# Shaping a nanobody against a phosphohydrolase

The target, a phosphohydrolase from Hyphomicrobiales: MTAQTAPIRRIVGPTILLGSGTYFDFENPEAAKLEIEDVAYSLAFQSRFTGQCVSRKTGRRVYYPIAQHCVLMAHQADPEHKLAALMHEVGEATCGDLNSPLKAICPDYKRVEKHCEAAGLRRFGITMTDPAYIKHLDMRMLATERRDLMPWNGEEWAGTAEPFEAEITPWENPHMAAEIFLSMYHALTERSR

The starting nanobody: QVQLVESGGGLVQAGGSLRLSCAASGNIALFSIWGWYRQTPGSQRELVATILMFKDGEAGNTNYVDSVKGRFTISGDNAKNTVYLQMSSLKPEDTAVYYCNLRDIPLFGRESGDYWGQGTQVTVSS

A model of the two together, with the target as the first chain:
Amino acid sequence: MTAQTAPIRRIVGPTILLGSGTYFDFENPEAAKLEIEDVAYSLAFQSRFTGQCVSRKTGRRVYYPIAQHCVLMAHQADPEHKLAALMHEVGEATCGDLNSPLKAICPDYKRVEKHCEAAGLRRFGITMTDPAYIKHLDMRMLATERRDLMPWNGEEWAGTAEPFEAEITPWENPHMAAEIFLSMYHALTERSR
Amino acid sequence: QVQLVESGGGLVQAGGSLRLSCAASGNIALFSIWGWYRQTPGSQRELVATILMFKDGEAGNTNYVDSVKGRFTISGDNAKNTVYLQMSSLKPEDTAVYYCNLRDIPLFGRESGDYWGQGTQVTVSS
Repeated sequence: MTAQTAPIRRIVGPTILLGSGTYFDFENPEAAKLEIEDVAYSLAFQSRFTGQCVSRKTGRRVYYPIAQHCVLMAHQADPEHKLAALMHEVGEATCGDLNSPLKAICPDYKRVEKHCEAAGLRRFGITMTDPAYIKHLDMRMLATERRDLMPWNGEEWAGTAEPFEAEITPWENPHMAAEIFLSMYHALTERSR
Repeated sequence: QVQLVESGGGLVQAGGSLRLSCAASGNIALFSIWGWYRQTPGSQRELVATILMFKDGEAGNTNYVDSVKGRFTISGDNAKNTVYLQMSSLKPEDTAVYYCNLRDIPLFGRESGDYWGQGTQVTVSS
């Protein structure tokens, strides 16, 4: 116990500190002062596929950021869905990117992630008007990513659809990926700062 | 392919101002990083400033080397495919050949590109 002449501030509950200096509470995500920079940098500094991407061209391990996946999703989306597509991984900015098979056997994580995602979308004023549209776009992107960035030999994967024709070149600079994500976000929501 | 043409260099007194322009022709990627670099004889090319350009939106993040912060401003104009370097409070140490660089950001099927202009001389007299 500390002797106190003034109160000592204490962080309680399941909280993490974000890059902006904001504390994020997984039991009260609606109260968080999440900044778009916290989202962009978190998604840019996390790789998809649990860091297991391999370049089809070179056979080398490559870094493929979640932020790039989000930008590609927004690029492919119809205009009215671009912001929802860009931001559909907002829950992963605080919860991390747990691969789908592991998430399916971790129901407590799945529940918390869904709560944080919903709160994050609300924080940024995003209405998911057509979740099925975004899901289908995501299934097409997964098939494209599997083709270009995984050592795939044609095996069927659950949750995929017809891949996009164009090829993905991974952005292996996470700072650049964050800047591109932010640039697209601002173009879709407001003037550049 | 992309071609870059710099303009706006010249001779100016210390404390003066110049505005460099870099106009691109050709098929520019949806996202691109533009930069101004400078070089004096016998030295390596030095980064001065960068800007992220997005064809469907306003310009993104800018970065500056410490020696020019507060004096130089990089900006872009998508309608003209042009990036500017506004140089103020010029010092003799800013004397150099200034080069424009454009790096394509690959996005669905677009290959990486790295393009340079021919350079424009900036001379700051004491």

The site has two parts. The binder's CDR1 and CDR2 loops lie along a target helix, from Met176 to Ala187, while CDR3 meets the target's helical Leu72 and Gln76 and a loop running from Phe164 to Trp171. Numbering is sequential along each chain and follows no antibody scheme.

Every structure and change in binding here is computed, not measured. Each design makes replacements in the current lead, the best binder so far.

## The CDR3 tip and the CDR2 edge

Does replacing both aspartate 56 with glutamate and phenylalanine 108 with methionine cost affinity? No, predicted affinity rises. Asp56 only grazes the target's Ala187, whereas the longer Glu56 forms a salt bridge with its Arg191. Flexible, nonpolar Met108 keeps the ring's target partners: Leu72, Gln76, Met141, Phe164, Ala166 and Ile168. Either replacement could be responsible, and both carry forward.

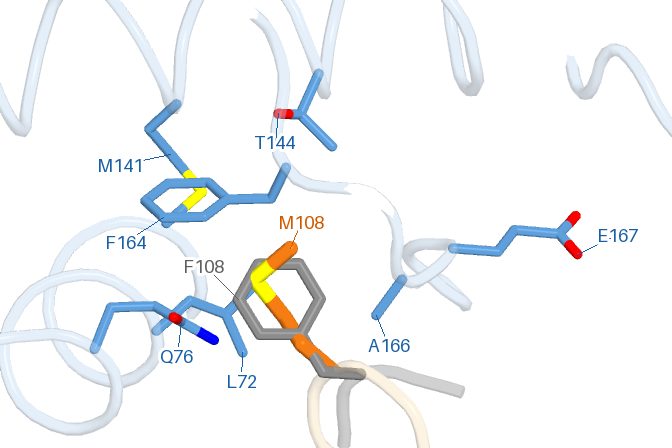
Phenylalanine 108 to methionine, with the old side chain gray, the new one orange, and target residues including Leu72, Met141 and Phe164 blue. These views use one predicted model apiece and draw its polar contacts as dashes; the text goes by what most predictions agree on, which may be fewer bonds.

With isoleucine 33 to arginine, phenylalanine 54 to isoleucine and proline 106 to lysine, is binding stronger or weaker? Far weaker, by prediction, with no reliable bound structure. In the current lead, Ile33 rests on target Met176, Phe54 on the same helix, and Pro106 on target Thr169 and Trp171. Two long, charged side chains may suit these largely nonpolar contacts poorly.

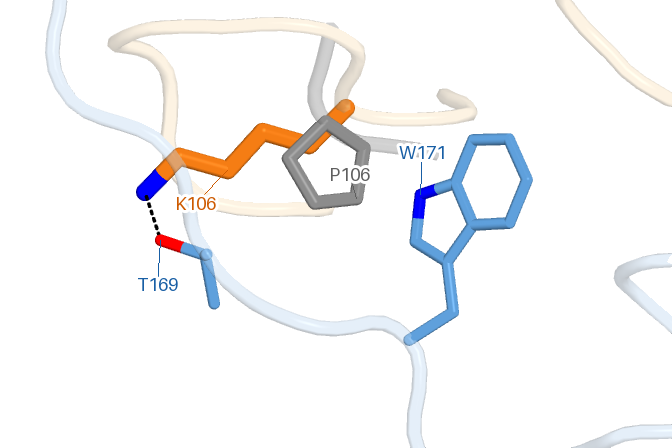
Proline 106 to lysine, beside target Thr169 and Trp171.

Would phenylalanine 54 to asparagine hurt the binder's grip? No, it is predicted to improve it. The ring lies against the target's Ser183, Met184 and Ala187, and asparagine trades that packing for a hydrogen bond to Ser183. A compact polar partner apparently suits this serine better. This design becomes the current lead.

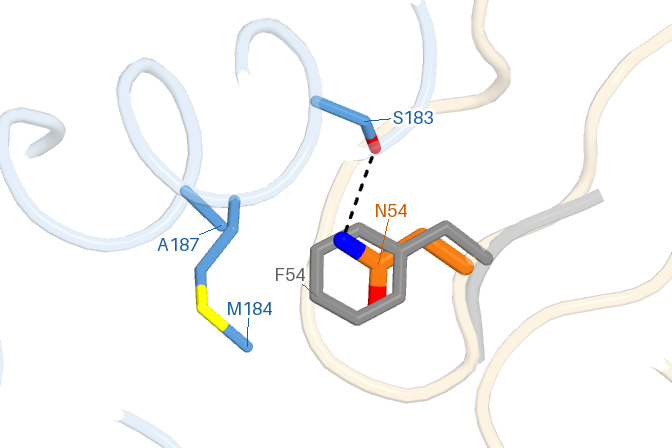
Phenylalanine 54 to asparagine, beside target Ser183, Met184 and Ala187.

## The flanking leucines and the CDR3 backbone

After leucine 52 to aspartate and leucine 107 to serine, how well does the nanobody bind? Far less well, the prediction says, and its placement is uncertain. Leu52 normally covers target Glu179 and Ile180, and Leu107 covers target Leu72 and His75. Both replacements remove nonpolar surface, and aspartate may also repel Glu179.

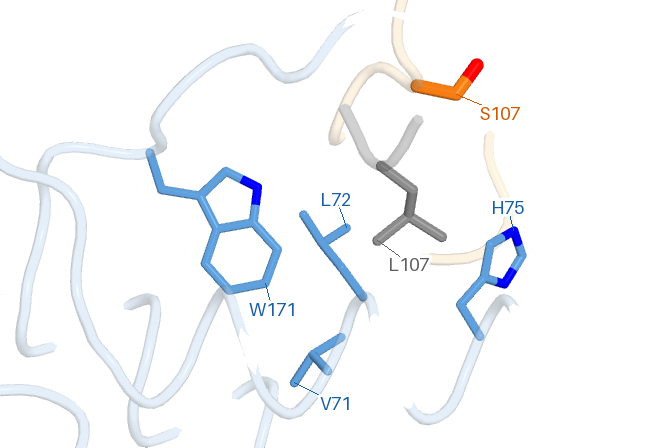
Leucine 107 to serine, overlaid on the earlier pose near target Leu72, His75 and Trp171.

How does proline 106 to leucine change affinity? It sharply lowers the computed affinity, leaving no convincing complex. Pro106 touches target Thr169 and Trp171, and its backbone hydrogen-bonds to Trp171. Since leucine is also nonpolar, what matters is probably proline's compact ring and its restraint on the loop.

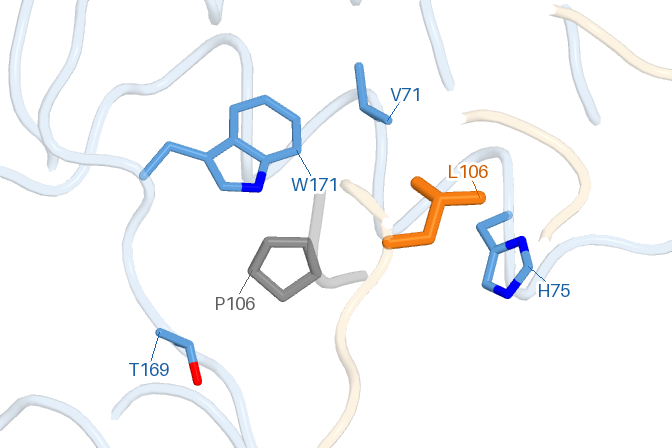
Proline 106 to leucine, near target His75, Thr169 and Trp171.

Does a design with leucine 107 to serine and glycine 109 to lysine retain less affinity than the current lead? Yes, much less is predicted, and no dependable pose emerges. Serine is probably too small to cover target Leu72 and His75. Gly109 forms a backbone-to-backbone hydrogen bond with target Glu167, a close approach that a side chain may disturb.

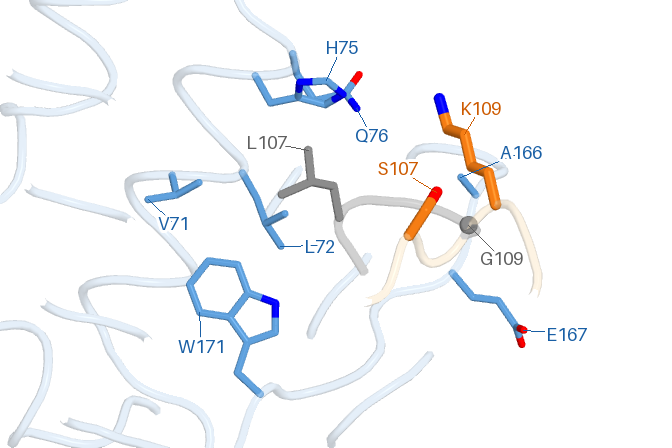
Leucine 107 to serine and glycine 109 to lysine, overlaid on the earlier pose near target Leu72, His75 and Glu167.

Which word fits binding after leucine 52 to asparagine and asparagine 54 to glutamine: stronger or weaker? Weaker, by a large predicted margin, with no trustworthy complex to inspect. A polar residue at 52 may lose the packing against target Glu179 and Ile180, while glutamine's extra carbon may misalign its amide with target Ser183.

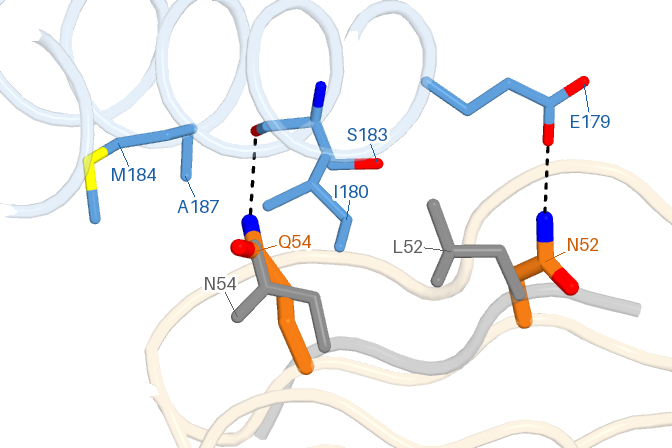
Leucine 52 to asparagine and asparagine 54 to glutamine, beside target Glu179, Ile180 and Ser183.

Would proline 106 to glutamine with glycine 109 to valine loosen the grip? Yes, modelled binding weakens greatly. Gln106 only brushes target Trp171, Val109 only brushes target Ala166, and both backbone hydrogen bonds disappear. Leu107 picks up target Trp171, but Met108 loses target Met141, suggesting that the whole tip shifts.

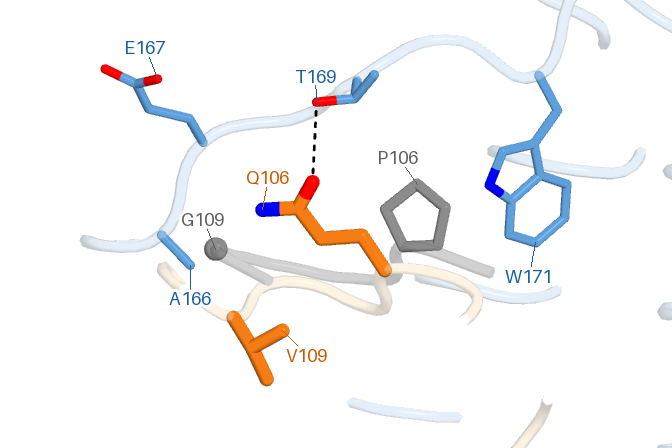
Proline 106 to glutamine and glycine 109 to valine, near target Ala166, Glu167 and Trp171.

## Along the target helix

How well does the nanobody bind after alanine 29 to phenylalanine, glycine 57 to tyrosine and serine 112 to glycine? Better than before, according to the prediction. Gly57 scarcely reaches target Ala187, but Tyr57 lies against the target's His186, Ala187 and Glu190 and hydrogen-bonds to Glu190. A close approach of like charges, binder Glu58 and target Glu190, also disappears. In CDR3, Leu107 gains packing against target Trp171, while Pro106 loses its packing there and on Thr169.

Positions 29 and 112 make no lasting target contact before or after, so tyrosine is the likeliest contributor, though no design isolates it. All three replacements enter the current lead.

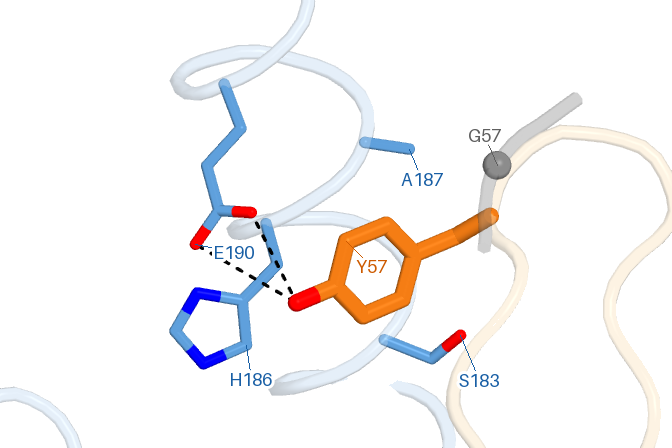
Glycine 57 to tyrosine, beside target His186, Ala187 and Glu190.

What does asparagine 54 to histidine do to affinity? Predicted affinity falls steeply. Asn54 now hydrogen-bonds to both the side chain and backbone of target Ser183, which histidine hardly touches. Tyr57 also loses its hold on target Glu190 and meets Arg191 instead. Polarity alone is evidently insufficient, and asparagine's size and geometry seem to matter.

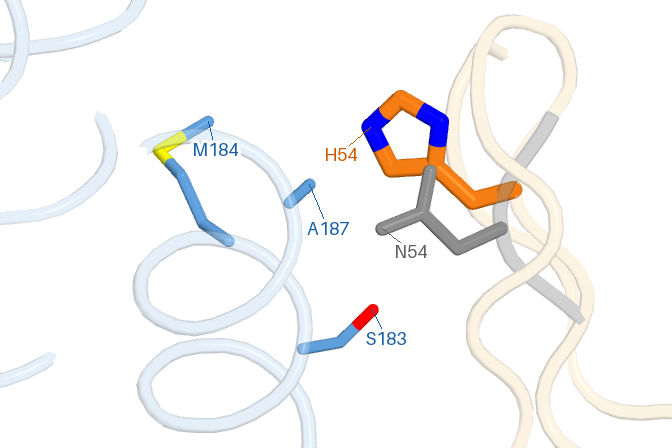
Asparagine 54 to histidine, beside target Ser183, Met184 and Ala187.

## Across both parts of the site

Is affinity lost with asparagine 54 to glycine, methionine 108 to phenylalanine and glycine 109 to serine? Yes, a large loss is predicted, without a credible bound arrangement. Glycine has no amide side chain to offer target Ser183, and serine may upset the backbone bond to target Glu167. Phenylalanine fits at 108 in the starting design, making it a less likely cause.

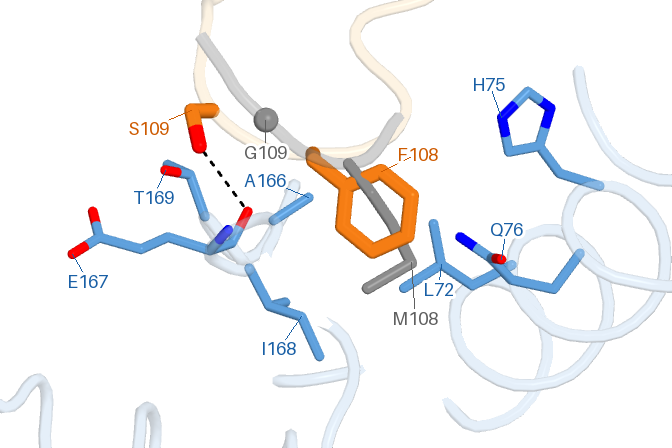
Methionine 108 to phenylalanine and glycine 109 to serine, near target Leu72, Gln76 and Glu167.

Do phenylalanine 31 to leucine and tyrosine 57 to histidine make binding stronger or weaker? Much weaker, as modelled. Phe31 covers target Ile180 and Met184, whereas leucine just grazes Ile180. His57 keeps target His186 and Ala187 but loses Glu190. Both smaller side chains seem to lack reach, and CDR3 loses some packing too.

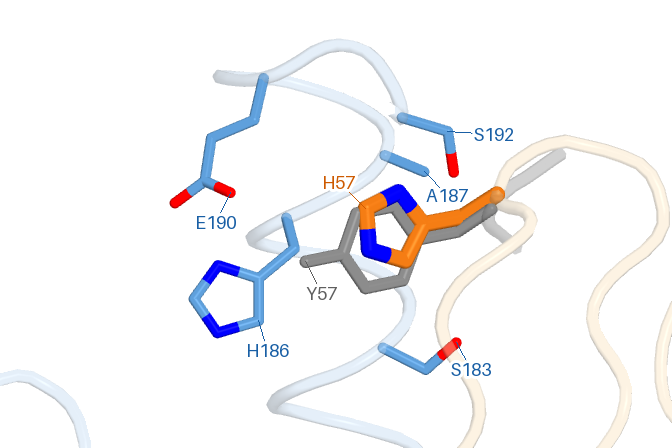
Tyrosine 57 to histidine, beside target His186, Ala187 and Glu190.

Would isoleucine 33 to tryptophan and isoleucine 105 to phenylalanine hurt the grip? Yes, it is expected to weaken severely. Trp33 keeps target Met176 and adds Glu179, but position 105 loses target Trp171 and Ile180, retaining only Met176. Leu107 and Met108 lose target Leu72 and Met141, respectively, so the added bulk may displace CDR3.

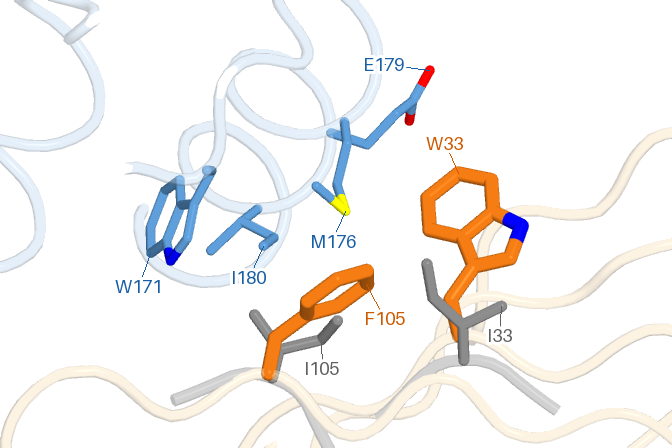
Isoleucine 33 to tryptophan and isoleucine 105 to phenylalanine, near target Trp171, Met176 and Ile180.

After phenylalanine 31 to leucine, leucine 107 to serine and methionine 108 to glutamine, how does binding fare? It is predicted to be far worse, with no settled pose. The replacements shrink the side chains facing target Met184 and His75 and put an amide near target Met141, Phe164 and Ile168. Nonpolar packing probably suffers in both parts of the site.

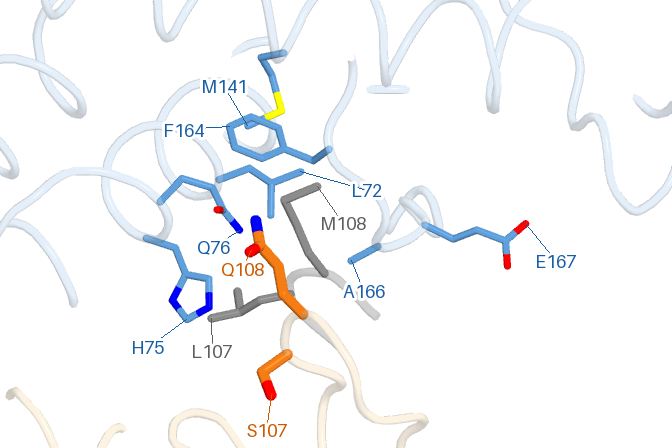
Leucine 107 to serine and methionine 108 to glutamine, overlaid on the earlier pose near target Leu72, Met141 and Phe164.

How do isoleucine 105 to phenylalanine and leucine 107 to arginine change affinity? Computed affinity drops greatly, and the binder cannot be placed reliably. Both original side chains lean on target Trp171. A ring at 105 may crowd that spot, while arginine brings charge toward target Leu72.

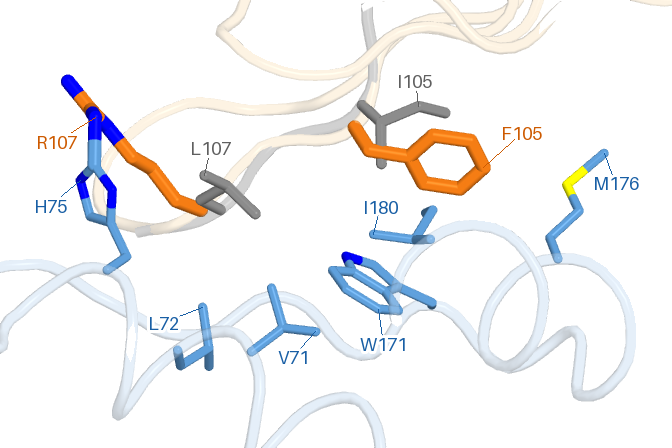
Isoleucine 105 to phenylalanine and leucine 107 to arginine, near target Leu72, Trp171 and Met176.

Does less affinity remain after asparagine 54 to glycine, tyrosine 57 to glycine and glycine 109 to serine? Yes, far less is predicted, with no well-defined complex. The side chains that bond to target Ser183 and Glu190 are gone, CDR2 is probably floppier, and serine may disturb the backbone pairing with target Glu167.

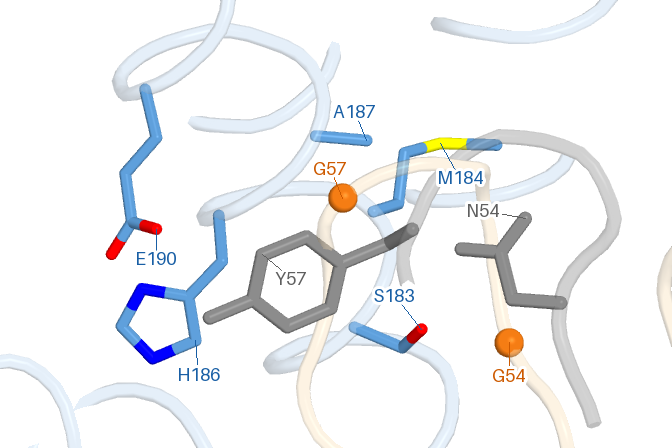
Asparagine 54 to glycine and tyrosine 57 to glycine, overlaid on the earlier pose near target Ser183, His186 and Glu190.

## The whole interface

The best design carries Phe29, Asn54, Glu56, Tyr57, Met108 and Gly112, and is predicted to bind far better than the start. Its confidently modelled interface includes a salt bridge from binder Glu111 to target Lys57, though the earlier one from Glu56 no longer appears.

Its sequence: QVQLVESGGGLVQAGGSLRLSCAASGNIFLFSIWGWYRQTPGSQRELVATILMNKEYEAGNTNYVDSVKGRFTISGDNAKNTVYLQMSSLKPEDTAVYYCNLRDIPLMGREGGDYWGQGTQVTVSS

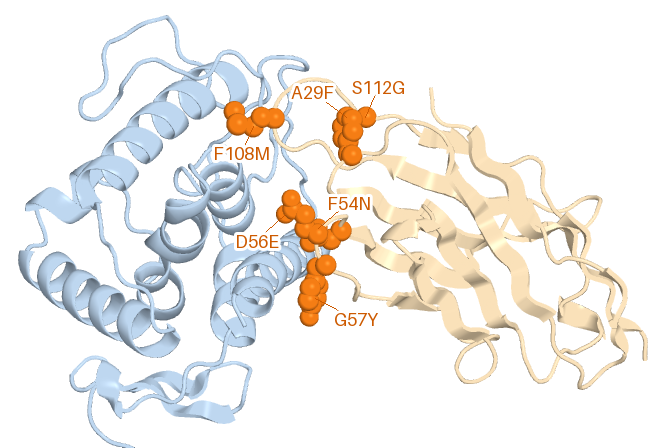
The final complex, with the target pale blue, the binder pale orange and side chains that differ from the start as orange spheres.

What does this target want from a binder? Along its helix, the predictions favor nonpolar packing from binder Phe31, Ile33 and Leu52, a short amide at 54 for target Ser183, and a tyrosine at 57 that reaches target Glu190. In CDR3, they favor nonpolar Ile105, Leu107 and Met108, with Pro106 and Gly109 making backbone bonds to target Trp171 and Glu167.

They disfavor leucine at 106 and histidine at 54, each tested alone. The combined replacements also suggest avoiding polar or charged residues at the nonpolar contacts, a ring at 105, smaller residues at 31 and 57, and a side chain at 109.